User: An arginine on one of the target's helices sits at the site this nanobody is modelled against, beside a surface of strands. The target is an Rha family transcriptional regulator from Flavobacteriaceae.

Target sequence: MATMDITLINDCITSRDLAEFTRKRHSDVLRDIREMEKSWKNYTKRSFSLSDYNDRTGRKQPMYKLEKREILFILSKYDDELRAMIIIRLDHLEQKEKERVRIMEIELSYVDNRSDIEERHPKRKW

Starting nanobody: QVQLQESGGGLVQAGGSLRLSCTVSGRTSDIFAMGWFRQAAGKGREFVAAMIWSGGSTYHTDSVKGRFTISKDSAKNTMYLQMNSLKPEDTAVYYCAHDDEFGDLYPPENYDNWGQGTQVTVSS

The predicted pose of the binder on its target:
Amino acid sequence: MATMDITLINDCITSRDLAEFTRKRHSDVLRDIREMEKSWKNYTKRSFSLSDYNDRTGRKQPMYKLEKREILFILSKYDDELRAMIIIRLDHLEQKEKERVRIMEIELSYVDNRSDIEERHPKRKW
Amino acid sequence: QVQLQESGGGLVQAGGSLRLSCTVSGRTSDIFAMGWFRQAAGKGREFVAAMIWSGGSTYHTDSVKGRFTISKDSAKNTMYLQMNSLKPEDTAVYYCAHDDEFGDLYPPENYDNWGQGTQVTVSS
């Protein structure tokens, strides 16, 4: 399988694009995506988006239209190196966020030692 | 295994309407798409309409587009084909079928299991 640079994914891609990238028949890719949707839906409560394309005869056929996170989820099944890279990247981002929060706590402690400064409460969303 | 049973066929005058039903039983969680096909005397089965079972996408052959509407009632596991403005050339045995695999919706050979068929006859 060709190496994919996940930092370059800016737009949705289709299941037909994935079939070309993975060198699989589109029908096999559709089946894999359908099976993987079960887990995705269980965790995220969202289904993958269906779209249509015109085949060689001009007839409308279904395909998936996938966002970046969905693409990474699906491709990580096929590419062990991609899966490892995603995990390492996640850990790195978590460490950066912990450091950012620690720095903010230090800054708030310094600011709170001045009697005329209003309290700030950053909101966290998870 | 999926089991399919059609109903609703009959004799109708040109310009009339019929609604076909296909009741689905068995392991319906594996169904990706459901389709309607028809077979006129002496001809092969031809695609009429299909729908994605878990979604709302529908597909119709050009000759029925605007006249036939495919739909379902998920609570009853029943697919429908509403046929309006019927023409004598719509006369055929109509079959429902299911597709467990996602692919080309139009060839009848891509469908895994079939109902027994219901006759629709449109008189002029």

How should I read the comparisons?

Model: All structures and binding effects here are computed, not measured in a laboratory. Numbering runs sequentially along each chain, with no antibody scheme. Mutations are always in the binder, and each candidate is built on and compared with the best design so far.

User: The first candidate changes T to Q at position 58, Y to P at 59, L to F at 105 and Y to D at 106. T58 grazes target K60, Y59 hydrogen-bonds to target D52, and the last three together cover target R59 through P62. What is your estimate?

Model: Binding weakens greatly, by this estimate, and no reliable pose emerges. Losing two tyrosines along the target's strand may be responsible, but no mutation is isolated.

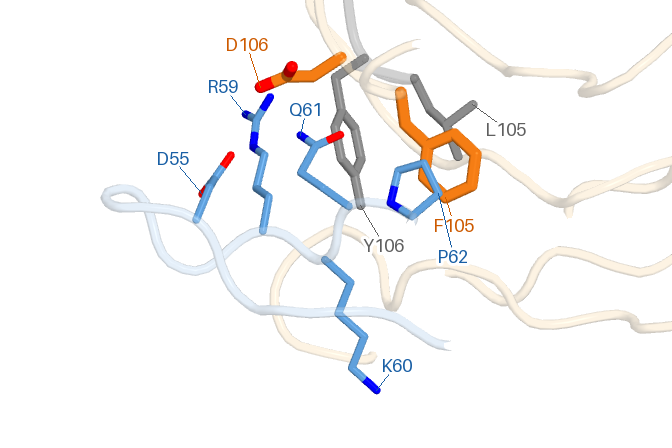
Y to D at 106 and L to F at 105 near target R59 through P62, with old side chains gray, new ones orange and target residues blue. These views use one predicted model apiece and draw its polar contacts as dashes; the description keeps to bonds found in a majority of the models.

User: Might T to Q at position 58 alone, at CDR2's faint contact with target K60, bind more poorly?

Model: No; predicted binding is similar. Glutamine also just brushes K60.

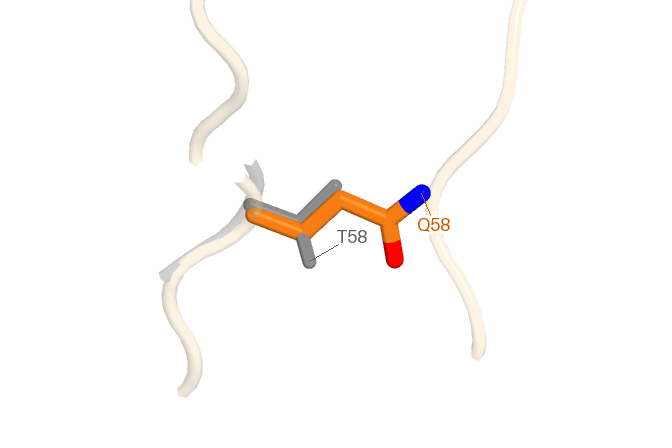
T to Q at 58, with no target residue close enough to draw.

User: Take D to N at position 30, F to Y at 32, D to Y at 100 and G to A at 103. The first three contact target R34, while G103 skims target S27, L30, Q61 and P62. Would you expect these to help?

Model: No, they should hinder engagement. The placement becomes uncertain, perhaps because so much changes around R34.

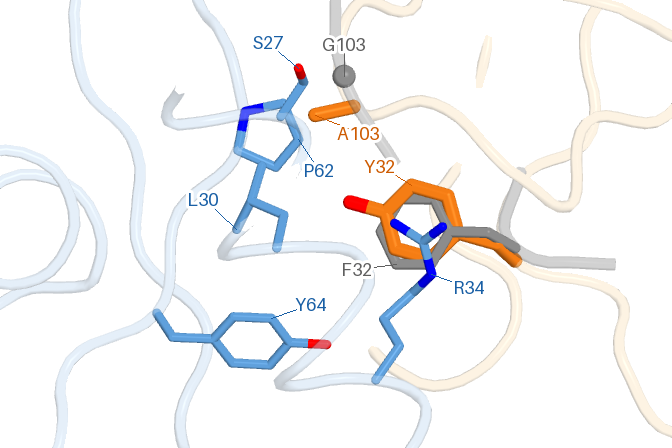
F to Y at 32 and G to A at 103 near target L30, R34 and P62.

User: In CDR3, L105 rests on target P62 and makes a backbone hydrogen bond to Q61. How does L to A at position 105 rank?

Model: The best design so far is predicted to bind far more strongly, and the candidate has no dependable pose. Alanine keeps the backbone groups, so the leucine's hydrophobic bulk probably matters.

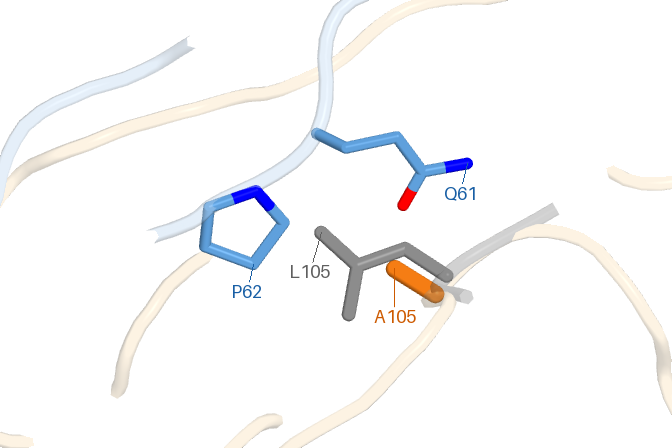
L to A at 105 beside target Q61 and P62.

User: Consider F to L at position 32, Y to F at 59, F to Q at 102 and L to F at 105. F32 lies against target R34, the others all touch P62, and F102 also reaches L30, L50 and Y64. How's binding affected?

Model: Very negatively, in the prediction, with no trustworthy placement. Polar glutamine may suit that hydrophobic patch poorly, though the other mutations could contribute.

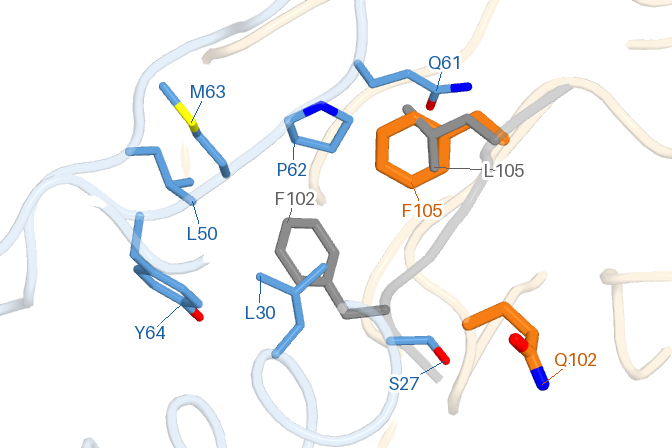
F to Q at 102 and L to F at 105, overlaid on the earlier pose near target L30, L50 and P62.

User: Will the target be bound less tightly after F to V at position 102, on that same patch?

Model: No, about equally tightly, as modelled. Valine contacts target L30 and R34, suggesting that a ring is unnecessary here.

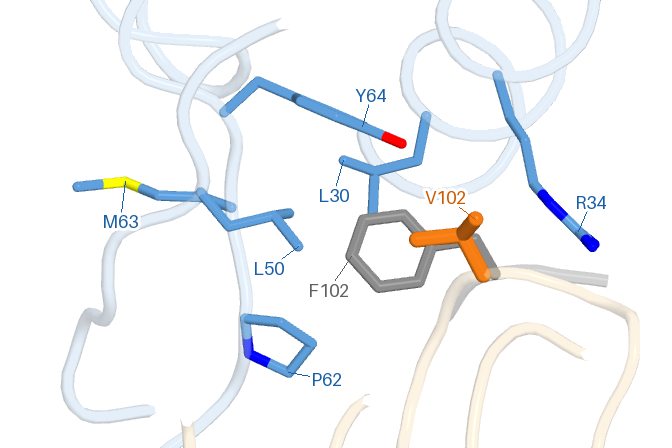
F to V at 102 among target L30, R34, L50 and Y64.

User: Next come I to E at position 52, E to K at 101, Y to R at 106 and N to S at 110. I52 touches target L50 and P62, E101 pairs with R31, Y106 lines R59 through Q61, and N110 has no steady partner. Your estimate?

Model: Binding weakens sharply, by this estimate, without a convincing pose. Putting charge against hydrophobic residues, and positive charges near target arginines, could each hurt.

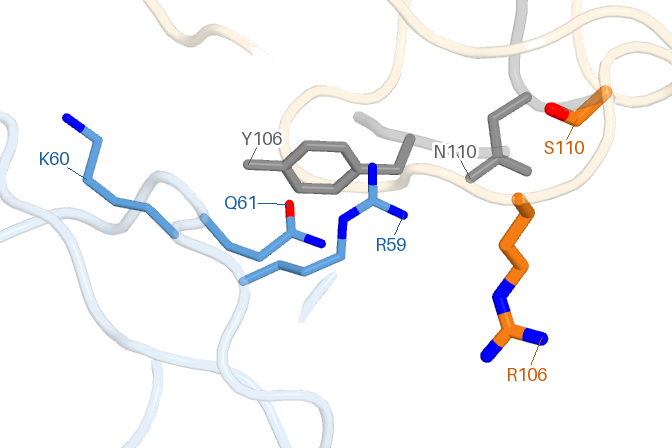
Y to R at 106 and N to S at 110, overlaid on the earlier pose near target R59, K60 and Q61.

User: P108 in CDR3 makes no lasting target contact. Might P to E at position 108 bind more poorly?

Model: No; binding should be similar. Glutamate finds no partner either.

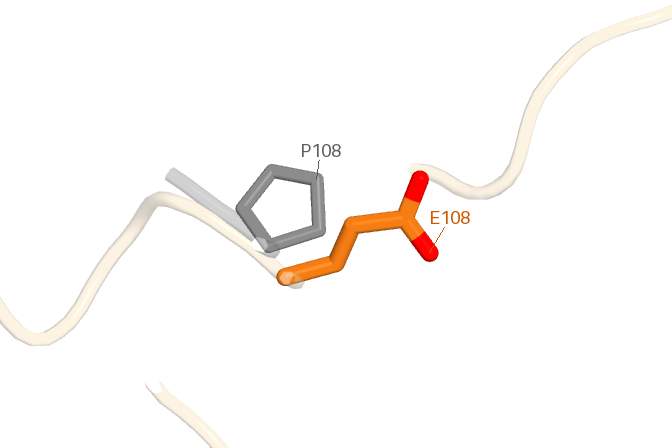
P to E at 108, with no target residue within drawing range.

User: Would you expect T to A at position 58, which grazes target K60, to help?

Model: No, predicted engagement seems unaffected. The faint contact disappears, so this side chain probably contributes little.

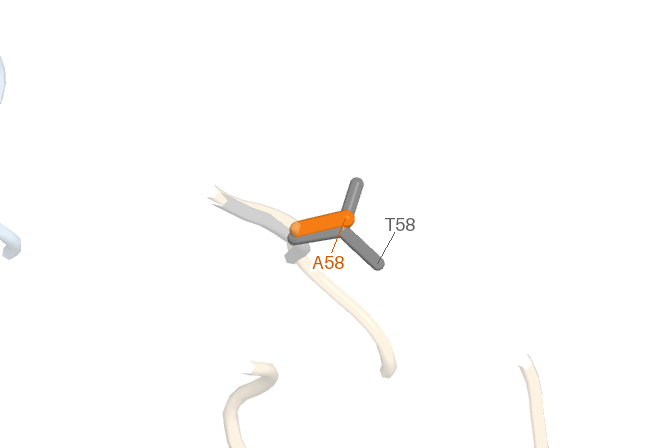
T to A at 58, with no target residue near enough to show.

User: S54 in CDR2 has no steady target partner. How does S to R at position 54 rank?

Model: The candidate is predicted to be stronger and becomes the best design so far. Arginine forms a salt bridge with target E37, hydrogen-bonds to the F48 backbone and lies against L50. Its length and charge likely reach partners that serine cannot. Binder S57 also gains a hydrogen bond to target D52, while binder E101 loses its salt bridge with R31.

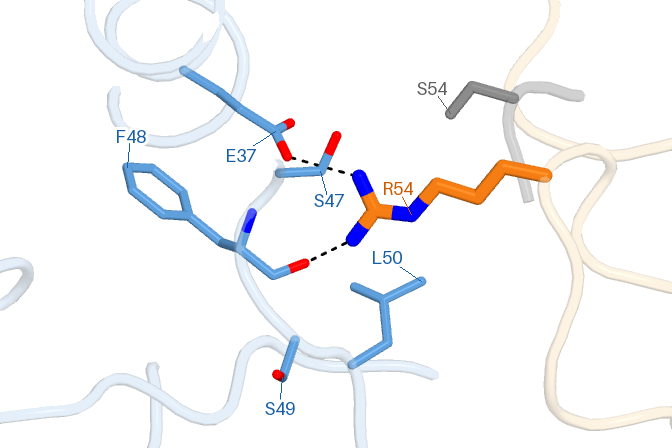
S to R at 54 beside target E37, F48 and L50.

User: With R54 in place, change T to Q at position 58, D to T at 99, F to I at 102 and D to N at 104. T58's backbone now bonds to target K60, D99 has no steady partner, F102 covers L30, L50 and P62 through Y64, and D104 hydrogen-bonds to Q61. How's binding affected?

Model: Positively, as modelled, so all four carry forward. Q58 keeps the backbone bond and T99 remains without a partner. I102 trades target L50 for R34, and N104 both bonds to and packs against Q61. Binder F32 picks up L50, while I52 loosens from L50 and P62 and L105 loses its backbone bond. Neutralizing position 104, near target D55 in the starting pose, may help, but credit cannot be assigned.

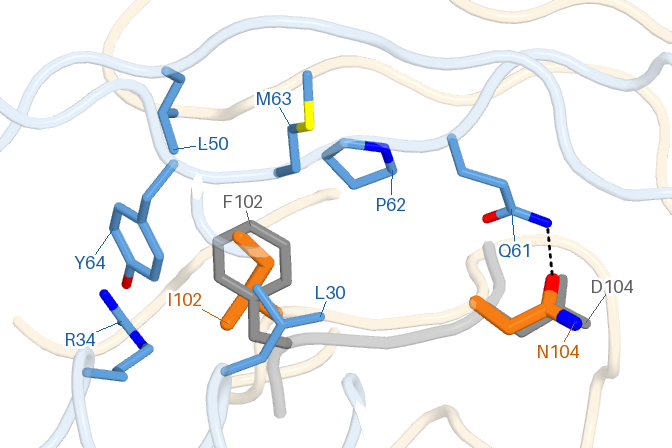
F to I at 102 and D to N at 104 near target L30, R34, Q61 and P62.

User: Now take D to E at position 30, I to Y at 102, N to L at 104 and Y to K at 106. D30's backbone bonds to target R34, I102 fills the hydrophobic patch, N104 holds Q61 and Y106 lines R59 through Q61. Is the target bound less tightly?

Model: Yes, much less tightly in the prediction, with no credible pose. Leucine cannot make N104's side-chain hydrogen bonds, and lysine faces positive neighbours; either might contribute.

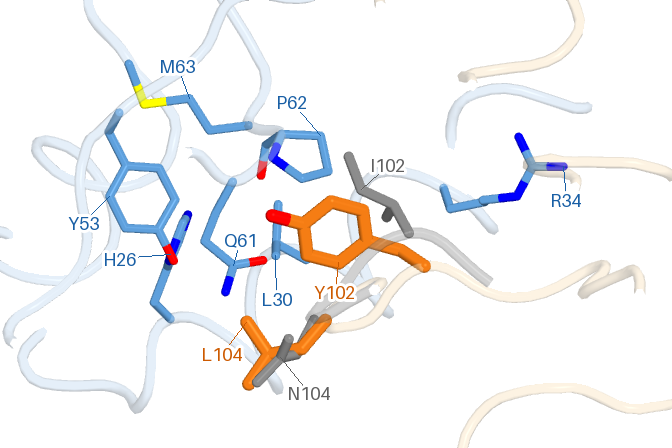
I to Y at 102 and N to L at 104, overlaid on the earlier pose near target L30, R34 and Q61.

User: F32 in CDR1 now touches target R34, L50 and P62. What is your estimate for F to L at position 32?

Model: Binding weakens, by this estimate. Leucine keeps only R34, suggesting that the ring is needed to span all three. Binder I52 regains L50, but I102 loses R34, and binder R54 comes close to the like-charged R34.

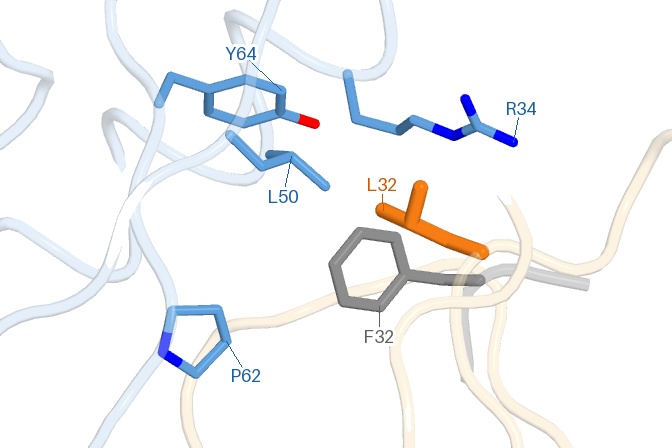
F to L at 32 near target R34, L50 and P62.

User: Consider D to N at position 30, F to V at 32, Y to M at 59 and Y to F at 106. The first two contact target R34, and the tyrosines hydrogen-bond to D52 and the K60 backbone, respectively. Might this bind more poorly?

Model: Yes, far poorer binding is expected, and the pose is unresolved. Losing two rings and both hydroxyls is a plausible combined cause.

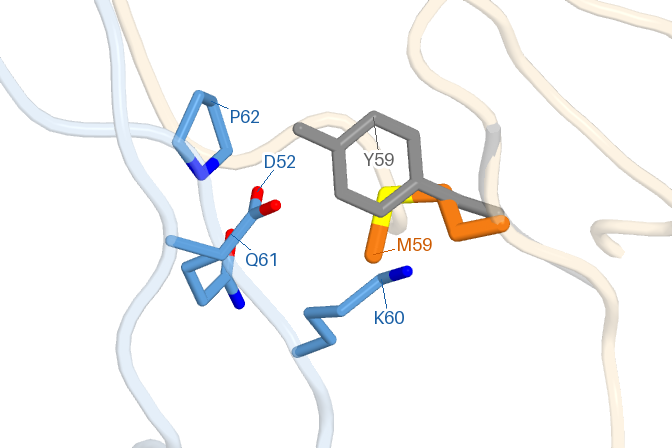
Y to M at 59, overlaid on the earlier pose beside target D52 and K60 through P62.

User: Would you expect R to T at position 54, Y to S at 59, I to P at 102 and N to Q at 104 to help? The current residues engage target E37, D52, the hydrophobic patch and Q61, respectively.

Model: No, they should greatly hinder engagement. No reliable pose appears; the shorter side chains at 54 and 59 may miss their partners, and proline may distort CDR3.

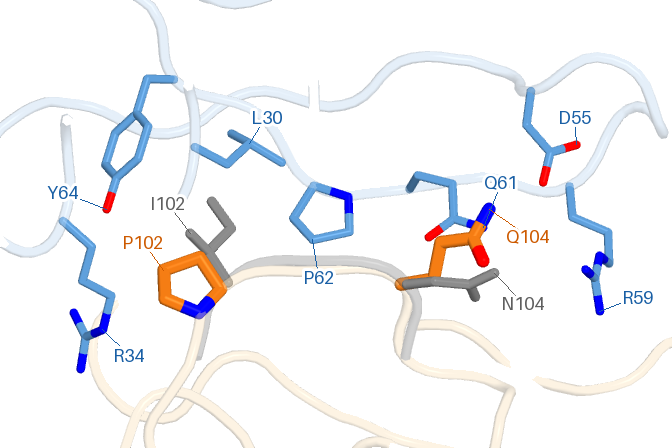
I to P at 102 and N to Q at 104, overlaid on the earlier pose near target L30, R34 and Q61.

User: N104 bonds to and packs against target Q61. How does N to I at position 104 rank?

Model: The best design so far is predicted to be far stronger. Isoleucine touches target S27 instead, and binder Y106 loses its packing on K60, although I52 regains P62. Aspartate and asparagine both bond to Q61, so polarity probably matters here.

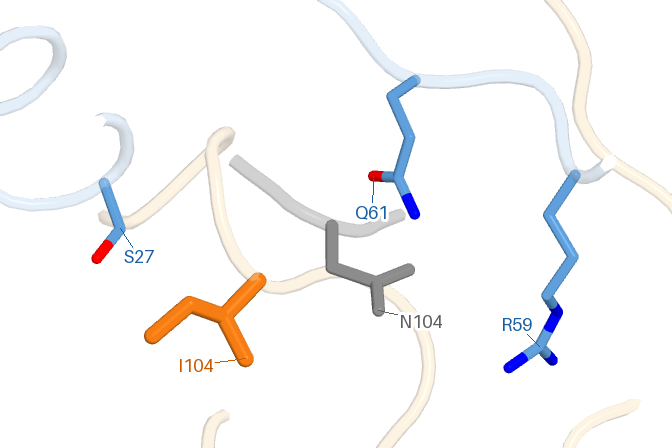
N to I at 104 near target S27, R59 and Q61.

User: R54 engages target E37, F48 and L50. How's binding affected by R to M at position 54?

Model: Very negatively, as modelled, with no dependable pose. Methionine cannot replace the salt bridge or donate the hydrogen bond. That may be only part of the reason, since the original serine gives a pose without either.

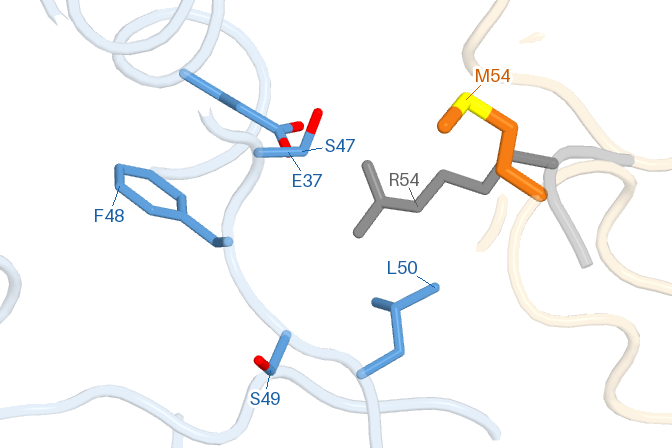
R to M at 54, overlaid on the earlier pose beside target E37, F48 and L50.

User: I52 now only brushes target L50 and P62. Will the target be bound less tightly after I to F at position 52?

Model: Yes, much less tightly, by prediction. The ring packs against both, but binder Y59 loses target Q61 and P62, F32 loses R34, and R54 nears R34's positive charge. The extra bulk probably displaces more useful contacts.

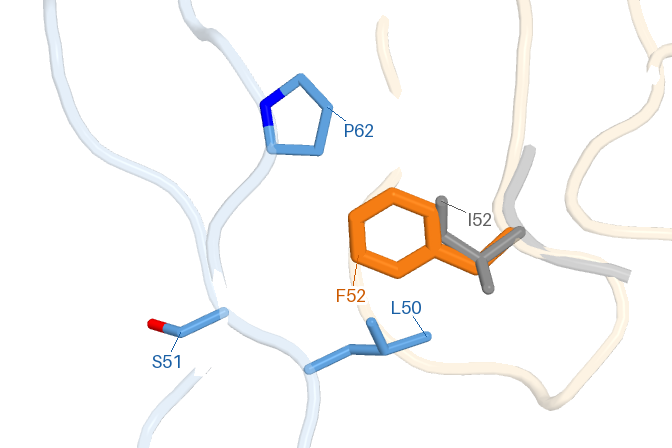
I to F at 52 beside target L50, S51 and P62.

User: Which design is best overall?

Model: The one with S to R at position 54, T to Q at 58, D to T at 99, F to I at 102 and D to N at 104. It is predicted to bind far better than the start, with moderate confidence in its interface.

Final sequence: QVQLQESGGGLVQAGGSLRLSCTVSGRTSDIFAMGWFRQAAGKGREFVAAMIWRGGSQYHTDSVKGRFTISKDSAKNTMYLQMNSLKPEDTAVYYCAHTDEIGNLYPPENYDNWGQGTQVTVSS

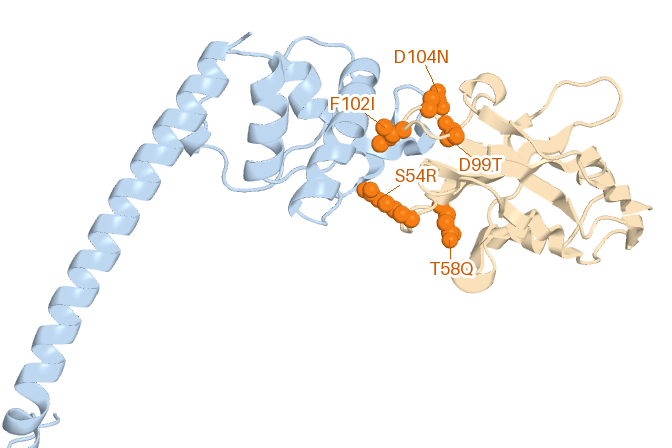
The whole final complex, with the target pale blue, the binder pale orange and side chains differing from the start as orange spheres.

User: What does this target want from a binder?

Model: The predictions favor arginine at binder position 54 to reach target E37, phenylalanine at 32 across R34, L50 and P62, and leucine at 105 against P62. They favor a hydrophobic side chain at 102, not necessarily aromatic, and a small polar one at 104 for Q61. The backbones at binder positions 30 and 100 hold target R34. Tyrosines at 59 and 106 line the target's strand and look worth keeping, though neither is changed alone. Positions 58 and 108 tolerate the substitutions tried. The predictions disfavor a bulky ring at 52, smaller side chains at 32 or 105, and hydrophobic replacements at 54 or 104.